# Designing a minibinder for a β-sheet face of alpha-amylase

How can a helical protein grip a surface that is part oily and part polar? This site on alpha-amylase combines hydrophobic β-strands with charged residues and polar loops. A binder must cover the former without stripping water from polar groups that then find no partner.

Target sequence: MVSLFQTGDNGSNQVAFGRGNRGFIIINNDDWALSSTLQTGLPAGTYCDVISGDKVNGNCTGLKVNVGSDGKAHFCISNSAEDPFIAIHADSKL

Starting binder, 65 residues in three helices: MSKINVKRRKRILKQLEAAAETASDNGSSSSDVAELLVLAQKMFKFLEENPDMSLSDALKIVFKD

Predicted complex (target, then binder):
Amino acid sequence: MVSLFQTGDNGSNQVAFGRGNRGFIIINNDDWALSSTLQTGLPAGTYCDVISGDKVNGNCTGLKVNVGSDGKAHFCISNSAEDPFIAIHADSKL
Amino acid sequence: MSKINVKRRKRILKQLEAAAETASDNGSSSSDVAELLVLAQKMFKFLEENPDMSLSDALKIVFKD
Repeated sequence: MVSLFQTGDNGSNQVAFGRGNRGFIIINNDDWALSSTLQTGLPAGTYCDVISGDKVNGNCTGLKVNVGSDGKAHFCISNSAEDPFIAIHADSKL
Repeated sequence: MSKINVKRRKRILKQLEAAAETASDNGSSSSDVAELLVLAQKMFKFLEENPDMSLSDALKIVFKD
């Protein structure tokens, strides 16, 4: 199942989508920062963003995403970020 | 207003393509993130032909296919 998220009232260039409980990606293509708590559909835990880094020896070399017991996580993506998107998946979980 | 930034879309597409290559080159076999990156790439390629469309609308079209 794919989950669709949009922000903004006039159409959305901040989107997120996932594939069941296996992966989640969020993208900020707008002129303002993304700061939102979103349903990821993933099990609770800390996930390593695979765009900014990797999982190495139980640690993330890049950004960390904390998924709560409700499957929600808070995402902050600057509109000036070098890579204005975050991707996590089951294999990047600590 | 939802003014679409075409230059940023081109930059993001290049970054998505690079991220997908890095995931494949690192021997990661997780199809979950690879499928999401491919869908994101399809969305941005579709937007190149439909520059006035929002990301959310393009995503809905790409997911139907």

All structures and binding effects here come from computation, not measurement. Residues belong to the binder unless marked as the target's. Each variant is made from, and compared with, the best design so far, and mutations carry forward only where stated.

## Arg8Leu + Gln15Thr + Ala19Val

Does a less polar helix 1 help?

Result: Predicted binding is about unchanged. Leu8 reaches target Pro84 and Val19 meets target Val50 and Ile51, but the shorter Thr15 loses a hydrogen bond to the target's Glu82 backbone. Gains and losses may cancel.

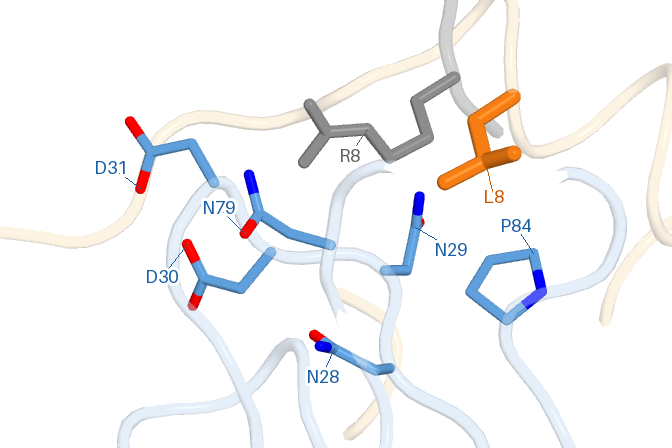
Arg8Leu near target Asn29, Asp31 and Pro84, with the old side chain gray, the new orange and the target blue. These views use one predicted model apiece and draw its polar contacts as dashes; the text counts only contacts that most of the models share.

## Ser56Phe + Leu59Lys

What do a ring and a charge bring to helix 3?

Result: The score barely moves. Phe56 keeps the backbone hydrogen bond with target Ser12 but loses serine's bond to target Gln6. Lys59 leaves target Leu4 and bonds to the target backbone at Phe5 and Ala16.

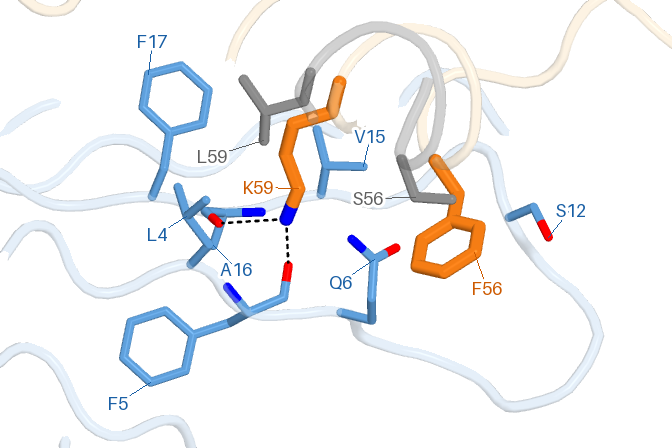
Ser56Phe + Leu59Lys with target Leu4, Gln6, Ser12 and Phe17.

## Ala40Tyr + Leu55Ile + Leu59Lys

How does that lysine fare with isoleucine in helix 3 and tyrosine in helix 2?

Result: This variant is far inferior by the score. It has no reliable pose, so its contacts are unknown. Ala40 lies close to the target's sheet and both leucines rest against it, so disturbed packing is plausible.

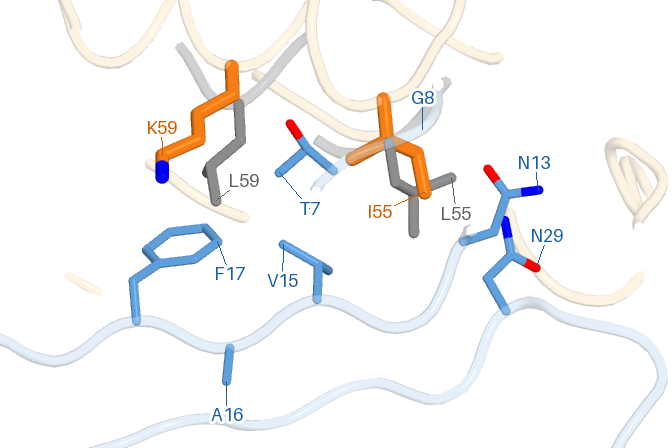
Leu55Ile + Leu59Lys with target Asn13, Val15 and Phe17.

## Ile4Lys + Arg9Asn + Phe63Leu

What follows from moving a charge along helix 1 and removing a ring from helix 3?

Result: Binding is predicted to strengthen, and all three mutations stay. Asn9 keeps arginine's hydrogen bond to target Asn29, which Arg8 now also bonds. Leu63 retains target Val2, while Met43 takes over contact with target Phe17. Lys4 has no stable partner. The benefit may come through these neighbors.

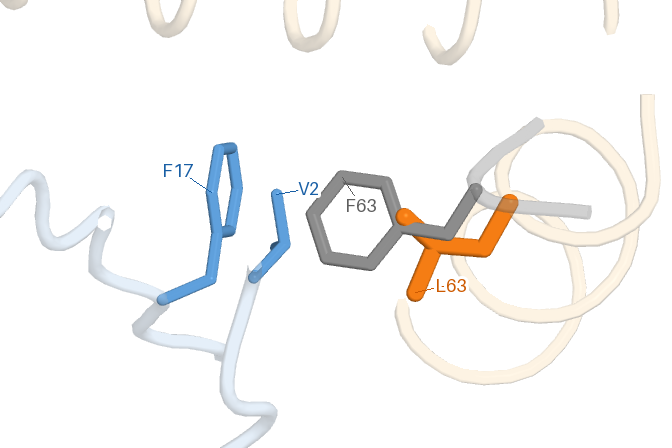
Phe63Leu with target Val2 and Phe17.

## Met1Glu + Asn9Lys + Met43Ile

What about an acidic first residue, another lysine in helix 1 and branching in helix 2?

Result: The variant is a poorer predicted binder. Lys9 loses the hydrogen bond to target Asn29, a possible cause, since Ile43 still touches target Phe17 and position 1 remains free.

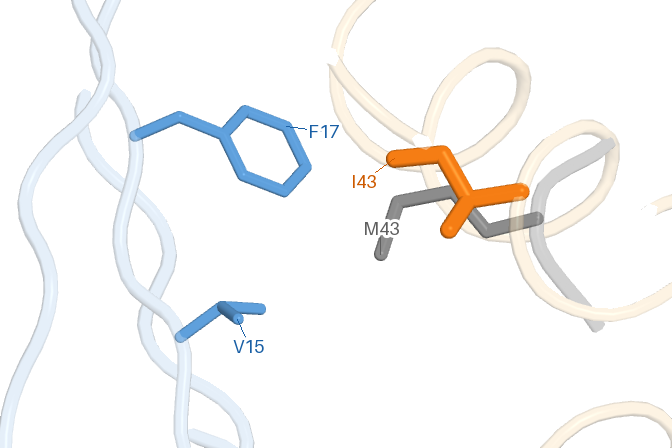
Met43Ile with target Val15 and Phe17.

## Ala19Pro + Leu36Met + Phe44Thr

How does proline in helix 1 combine with reshaping helix 2?

Result: Predicted binding weakens sharply, and the binder cannot be placed reliably. Proline tends to break helices, Leu36 normally nestles among target Phe17, Phe24 and Ile25, and Phe44 covers target Ile27. Any of these mutations could be responsible.

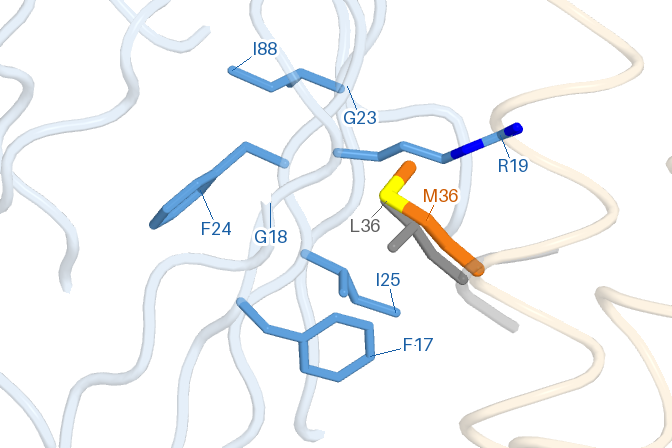
Leu36Met with target Phe17, Phe24 and Ile25.

## Glu35Phe + Ser56Phe

Do rings suit these polar positions in helices 2 and 3?

Result: The pair is superior by the score and carries forward. Phe35 gives up a salt bridge with target Arg19 but still lies against it and adds target Val2. Phe56 reaches target Leu4 and Val15 while keeping its backbone bond. Burying more nonpolar surface probably outweighs the lost charge pair.

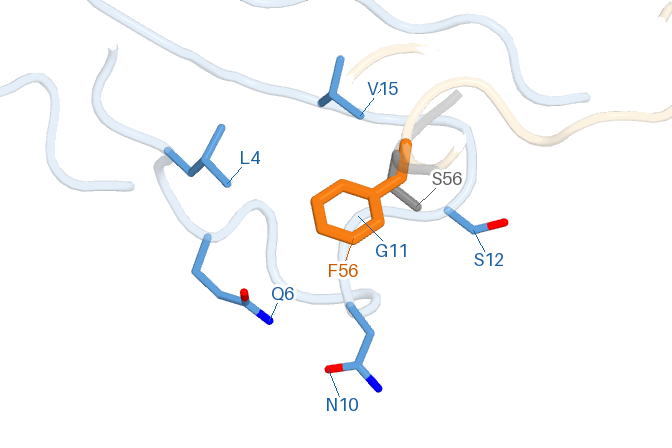
Ser56Phe with target Leu4, Gly11, Ser12 and Val15.

## Arg8Val + Met43Phe + Leu59Gln

What if helix 1 loses a charge, helix 2 gains a ring and helix 3 an amide?

Result: A much poorer predicted binder emerges, with a shifted pose. Valine cannot make Arg8's hydrogen bonds to target Asn29 or its salt bridge with target Asp31. Gln59 loses target Phe17, and Phe43's added contact with target Val15 apparently does not compensate.

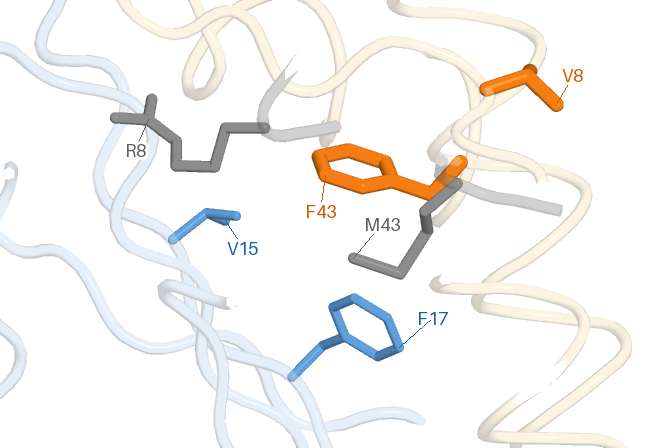
Arg8Val + Met43Phe with target Val15 and Phe17, the old binder overlaid on the new pose.

## Ala19His + Ser54Met

Are larger residues useful in helix 1 and the loop before helix 3?

Result: They are predicted to strengthen binding, and both are kept. Where alanine only grazes target Ile51, His19 fits against target Ile51 and Phe85 and hydrogen-bonds to target Asp83. Its polar ring seems suited to this mixed patch. Met54, like serine, touches target Ser12.

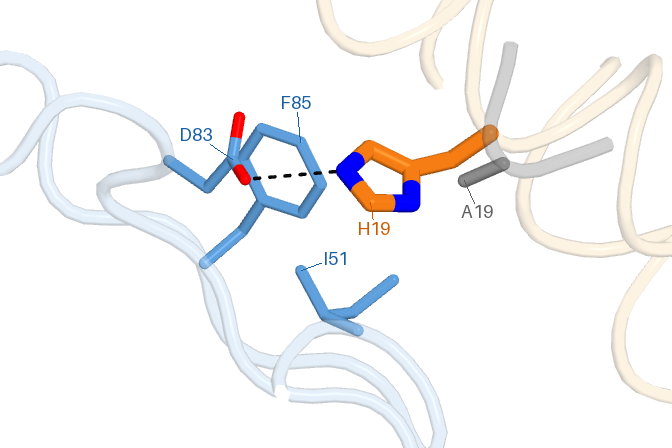
Ala19His with target Ile51, Asp83 and Phe85.

## Arg8Tyr + Asp32Trp + Phe44Tyr

How do large aromatics fare in helices 1 and 2?

Result: By the score, the variant is far inferior, and its pose is uncertain. It removes the charges that pair Arg8 with target Asp31 and Asp32 with target Arg19 and Arg22, which may explain the decline.

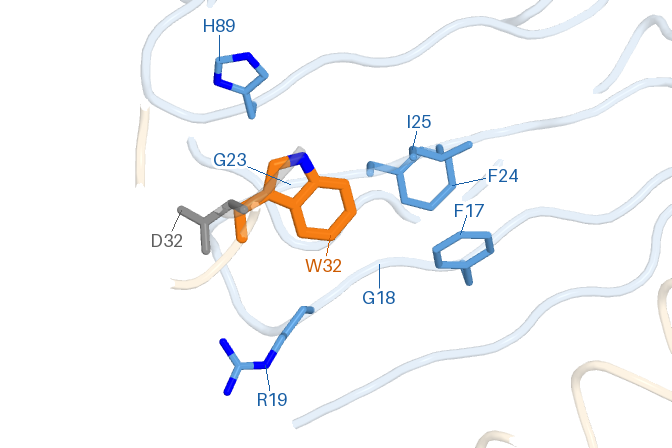
Asp32Trp with target Arg19, Phe24 and His89.

## Asn9Ser + Phe44His + Leu63Val

What does a smaller side chain in each helix do?

Result: Binding is predicted to weaken greatly, and the pose moves. Ser9 loses the bond to target Asn29, and His44 lets go of target Ile27 and Asn29. Val63 keeps target Val2 but no longer reaches target Leu4.

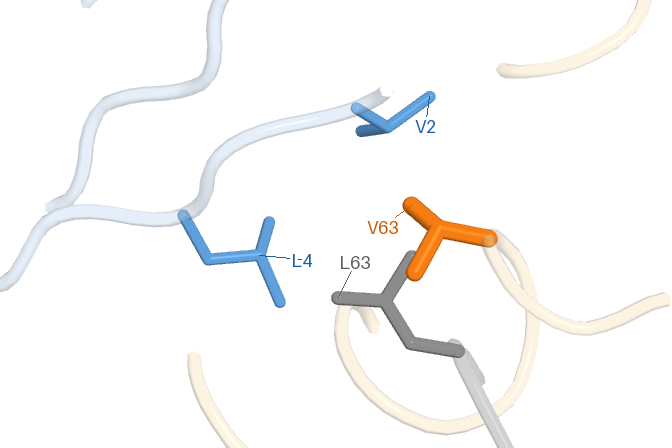
Leu63Val with target Val2 and Leu4.

## Ala40Tyr + Met54Phe

Do rings fit in the middle of helix 2 and the following loop?

Result: This is a far poorer predicted binder. Tyr40 gains contacts with target Phe17, Ile25 and Ile27, and Phe54 keeps target Ser12, but Ile12 and Gln15 lose packing against target Phe85 and Asp83, respectively. Tyrosine may act as a wedge, although it is not tested alone.

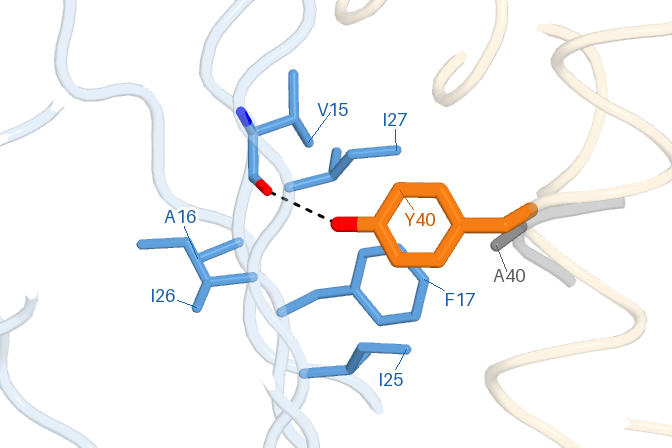
Ala40Tyr with target Val15, Phe17, Ile25 and Ile27.

## Leu37Gln + Leu55Met + Leu63Met

Can more flexible side chains replace leucines in helices 2 and 3?

Result: The variant proves far inferior by the score. Met55 leaves target Ile27 and leans toward the target's Gly11 and Ser12, while Arg8 loses a bond to target Asn29. Positions 37 and 63 keep their neighbors, so the contacts explain little of so large a drop.

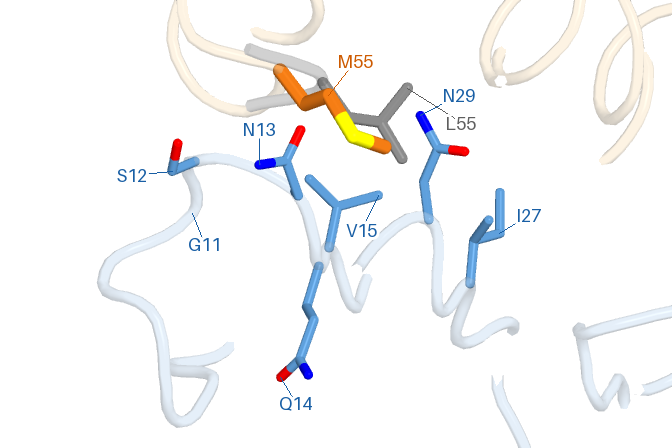
Leu55Met with target Gly11, Ser12, Val15 and Ile27.

## Lys4Ala + Ile12Thr + Phe35Trp

What comes of trimming side chains in helix 1 and enlarging a ring in helix 2?

Result: Predicted binding is much weaker. Ala4 loses the salt bridge that Lys4 now makes with target Asp31. Thr12 bonds to target Asn29 but leaves target Phe85, which probably prefers a nonpolar partner. Trp35 keeps phenylalanine's contacts.

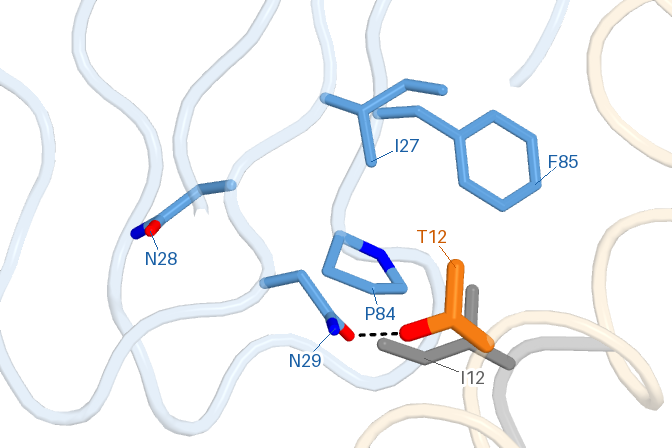
Ile12Thr with target Asn29, Pro84 and Phe85.

## Ala23Leu

Does a longer hydrophobic residue matter late in helix 1?

Result: It makes a better predicted binder and is retained. Alanine has no lasting contact, whereas leucine reaches target Val50, probably extending the hydrophobic interface.

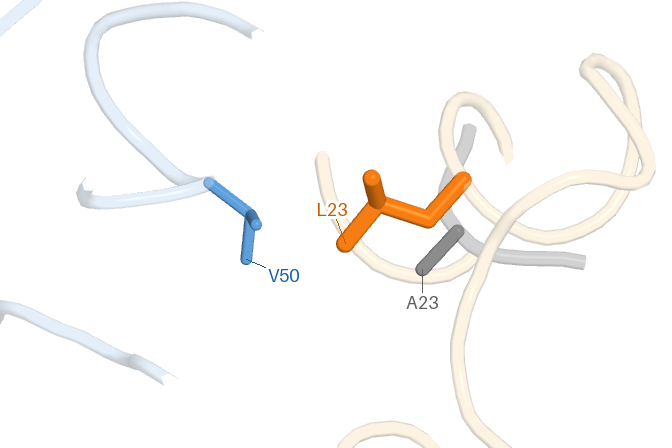
Ala23Leu with target Val50.

## Ile12Val + Phe46Val + Lys60Ile

How do β-branched replacements across the three helices perform?

Result: They are superior by the score, and all carry forward. Val12 preserves contact with target Pro84 and Phe85, position 46 stays off the interface, and Ile60 merely brushes target Leu4. The contacts do not explain the gain.

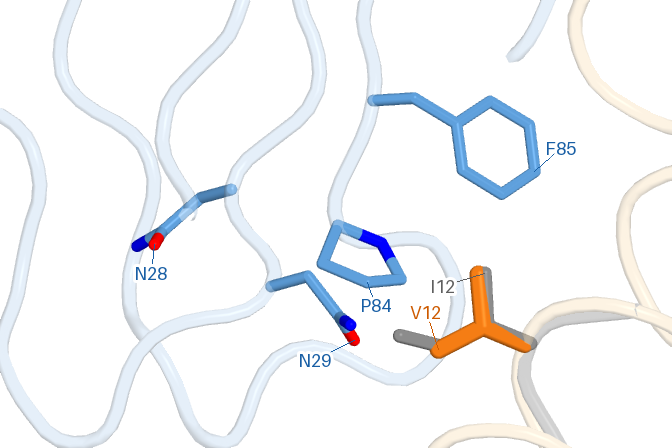
Ile12Val with target Pro84 and Phe85.

## Asp25Lys + Met54Thr

What about reversing a charge in helix 1 and shortening a loop side chain?

Result: Predicted binding stays level. Neither residue at position 25 engages the target steadily, and Thr54 still touches target Ser12.

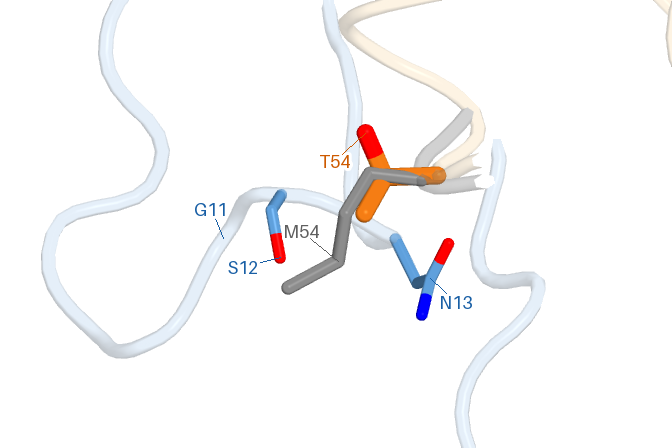
Met54Thr with target Gly11, Ser12 and Asn13.

## Gln15Arg + Ala18Ile

Does helix 1 benefit from added charge and bulk?

Result: The score is essentially unchanged. Arg15 replaces a hydrogen bond with salt bridges to target Glu82 and Asp83, while Ile18 finds no partner. The cost of dehydrating the charges may offset their attraction.

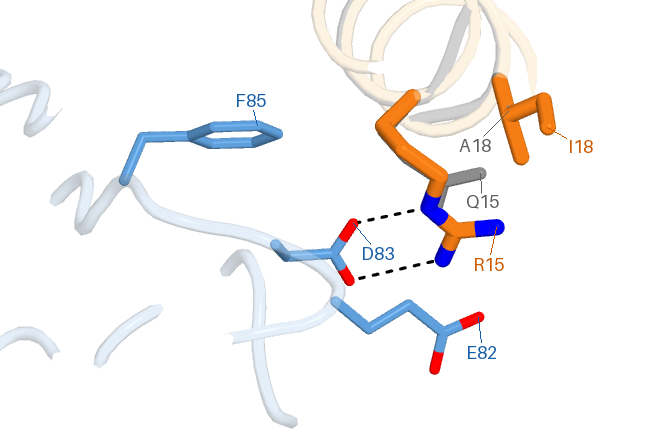
Gln15Arg + Ala18Ile with target Glu82, Asp83 and Phe85.

## Leu59Lys

What does this helix 3 mutation do alone?

Result: It is predicted to weaken binding. Lysine bonds to the target's Phe5 backbone but abandons target Leu4 and Phe17, and Phe56 and Leu63 also lose hydrophobic contacts. A similar penalty may have masked a benefit of Ser56Phe in their earlier pairing.

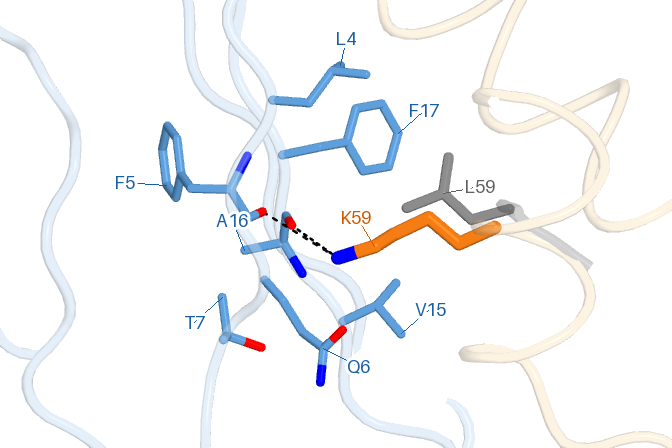
Leu59Lys with target Leu4, Phe5 and Phe17.

## What this target wants from a binder

The best design overall carries Ile4Lys + Arg9Asn + Ile12Val + Ala19His + Ala23Leu + Glu35Phe + Phe46Val + Ser54Met + Ser56Phe + Lys60Ile + Phe63Leu. It is far superior to the start by the score, with a confidently predicted interface.

Final sequence: MSKKNVKRNKRVLKQLEAHAETLSDNGSSSSDVAFLLVLAQKMFKVLEENPDMMLFDALIIVLKD

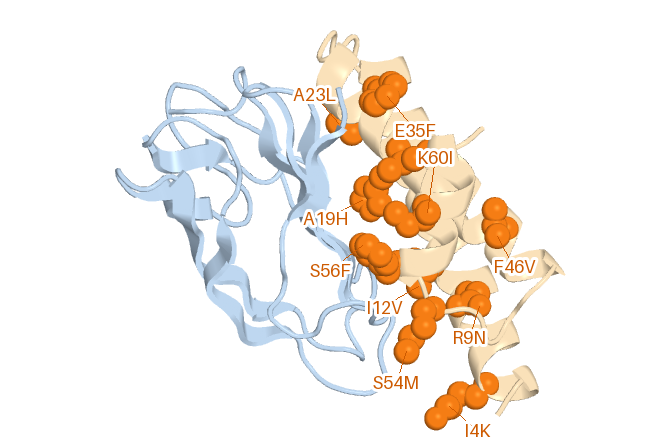
The final complex, with the target pale blue, the binder pale orange and mutated side chains as orange spheres.

The predictions favor hydrophobic cover for the target's sheet, supplied by Phe35, Leu36, Leu39, Met43 and Phe44 in helix 2 and Leu55, Phe56, Leu59 and Leu63 in helix 3. In helix 1, Val12 and Leu16 cover target Phe85, and Leu23 reaches target Val50.

Around this core, they favor matched polar partners: Lys4 and Arg8 for target Asp31, Asn9 for target Asn29, Gln15 and His19 for target Asp83, and Asp32 for target Arg19 and Arg22.

They disfavor lysine at position 59. On the less direct evidence of combined mutations, they also favor keeping Ala40 small, Phe44 unchanged and the salt bridges intact.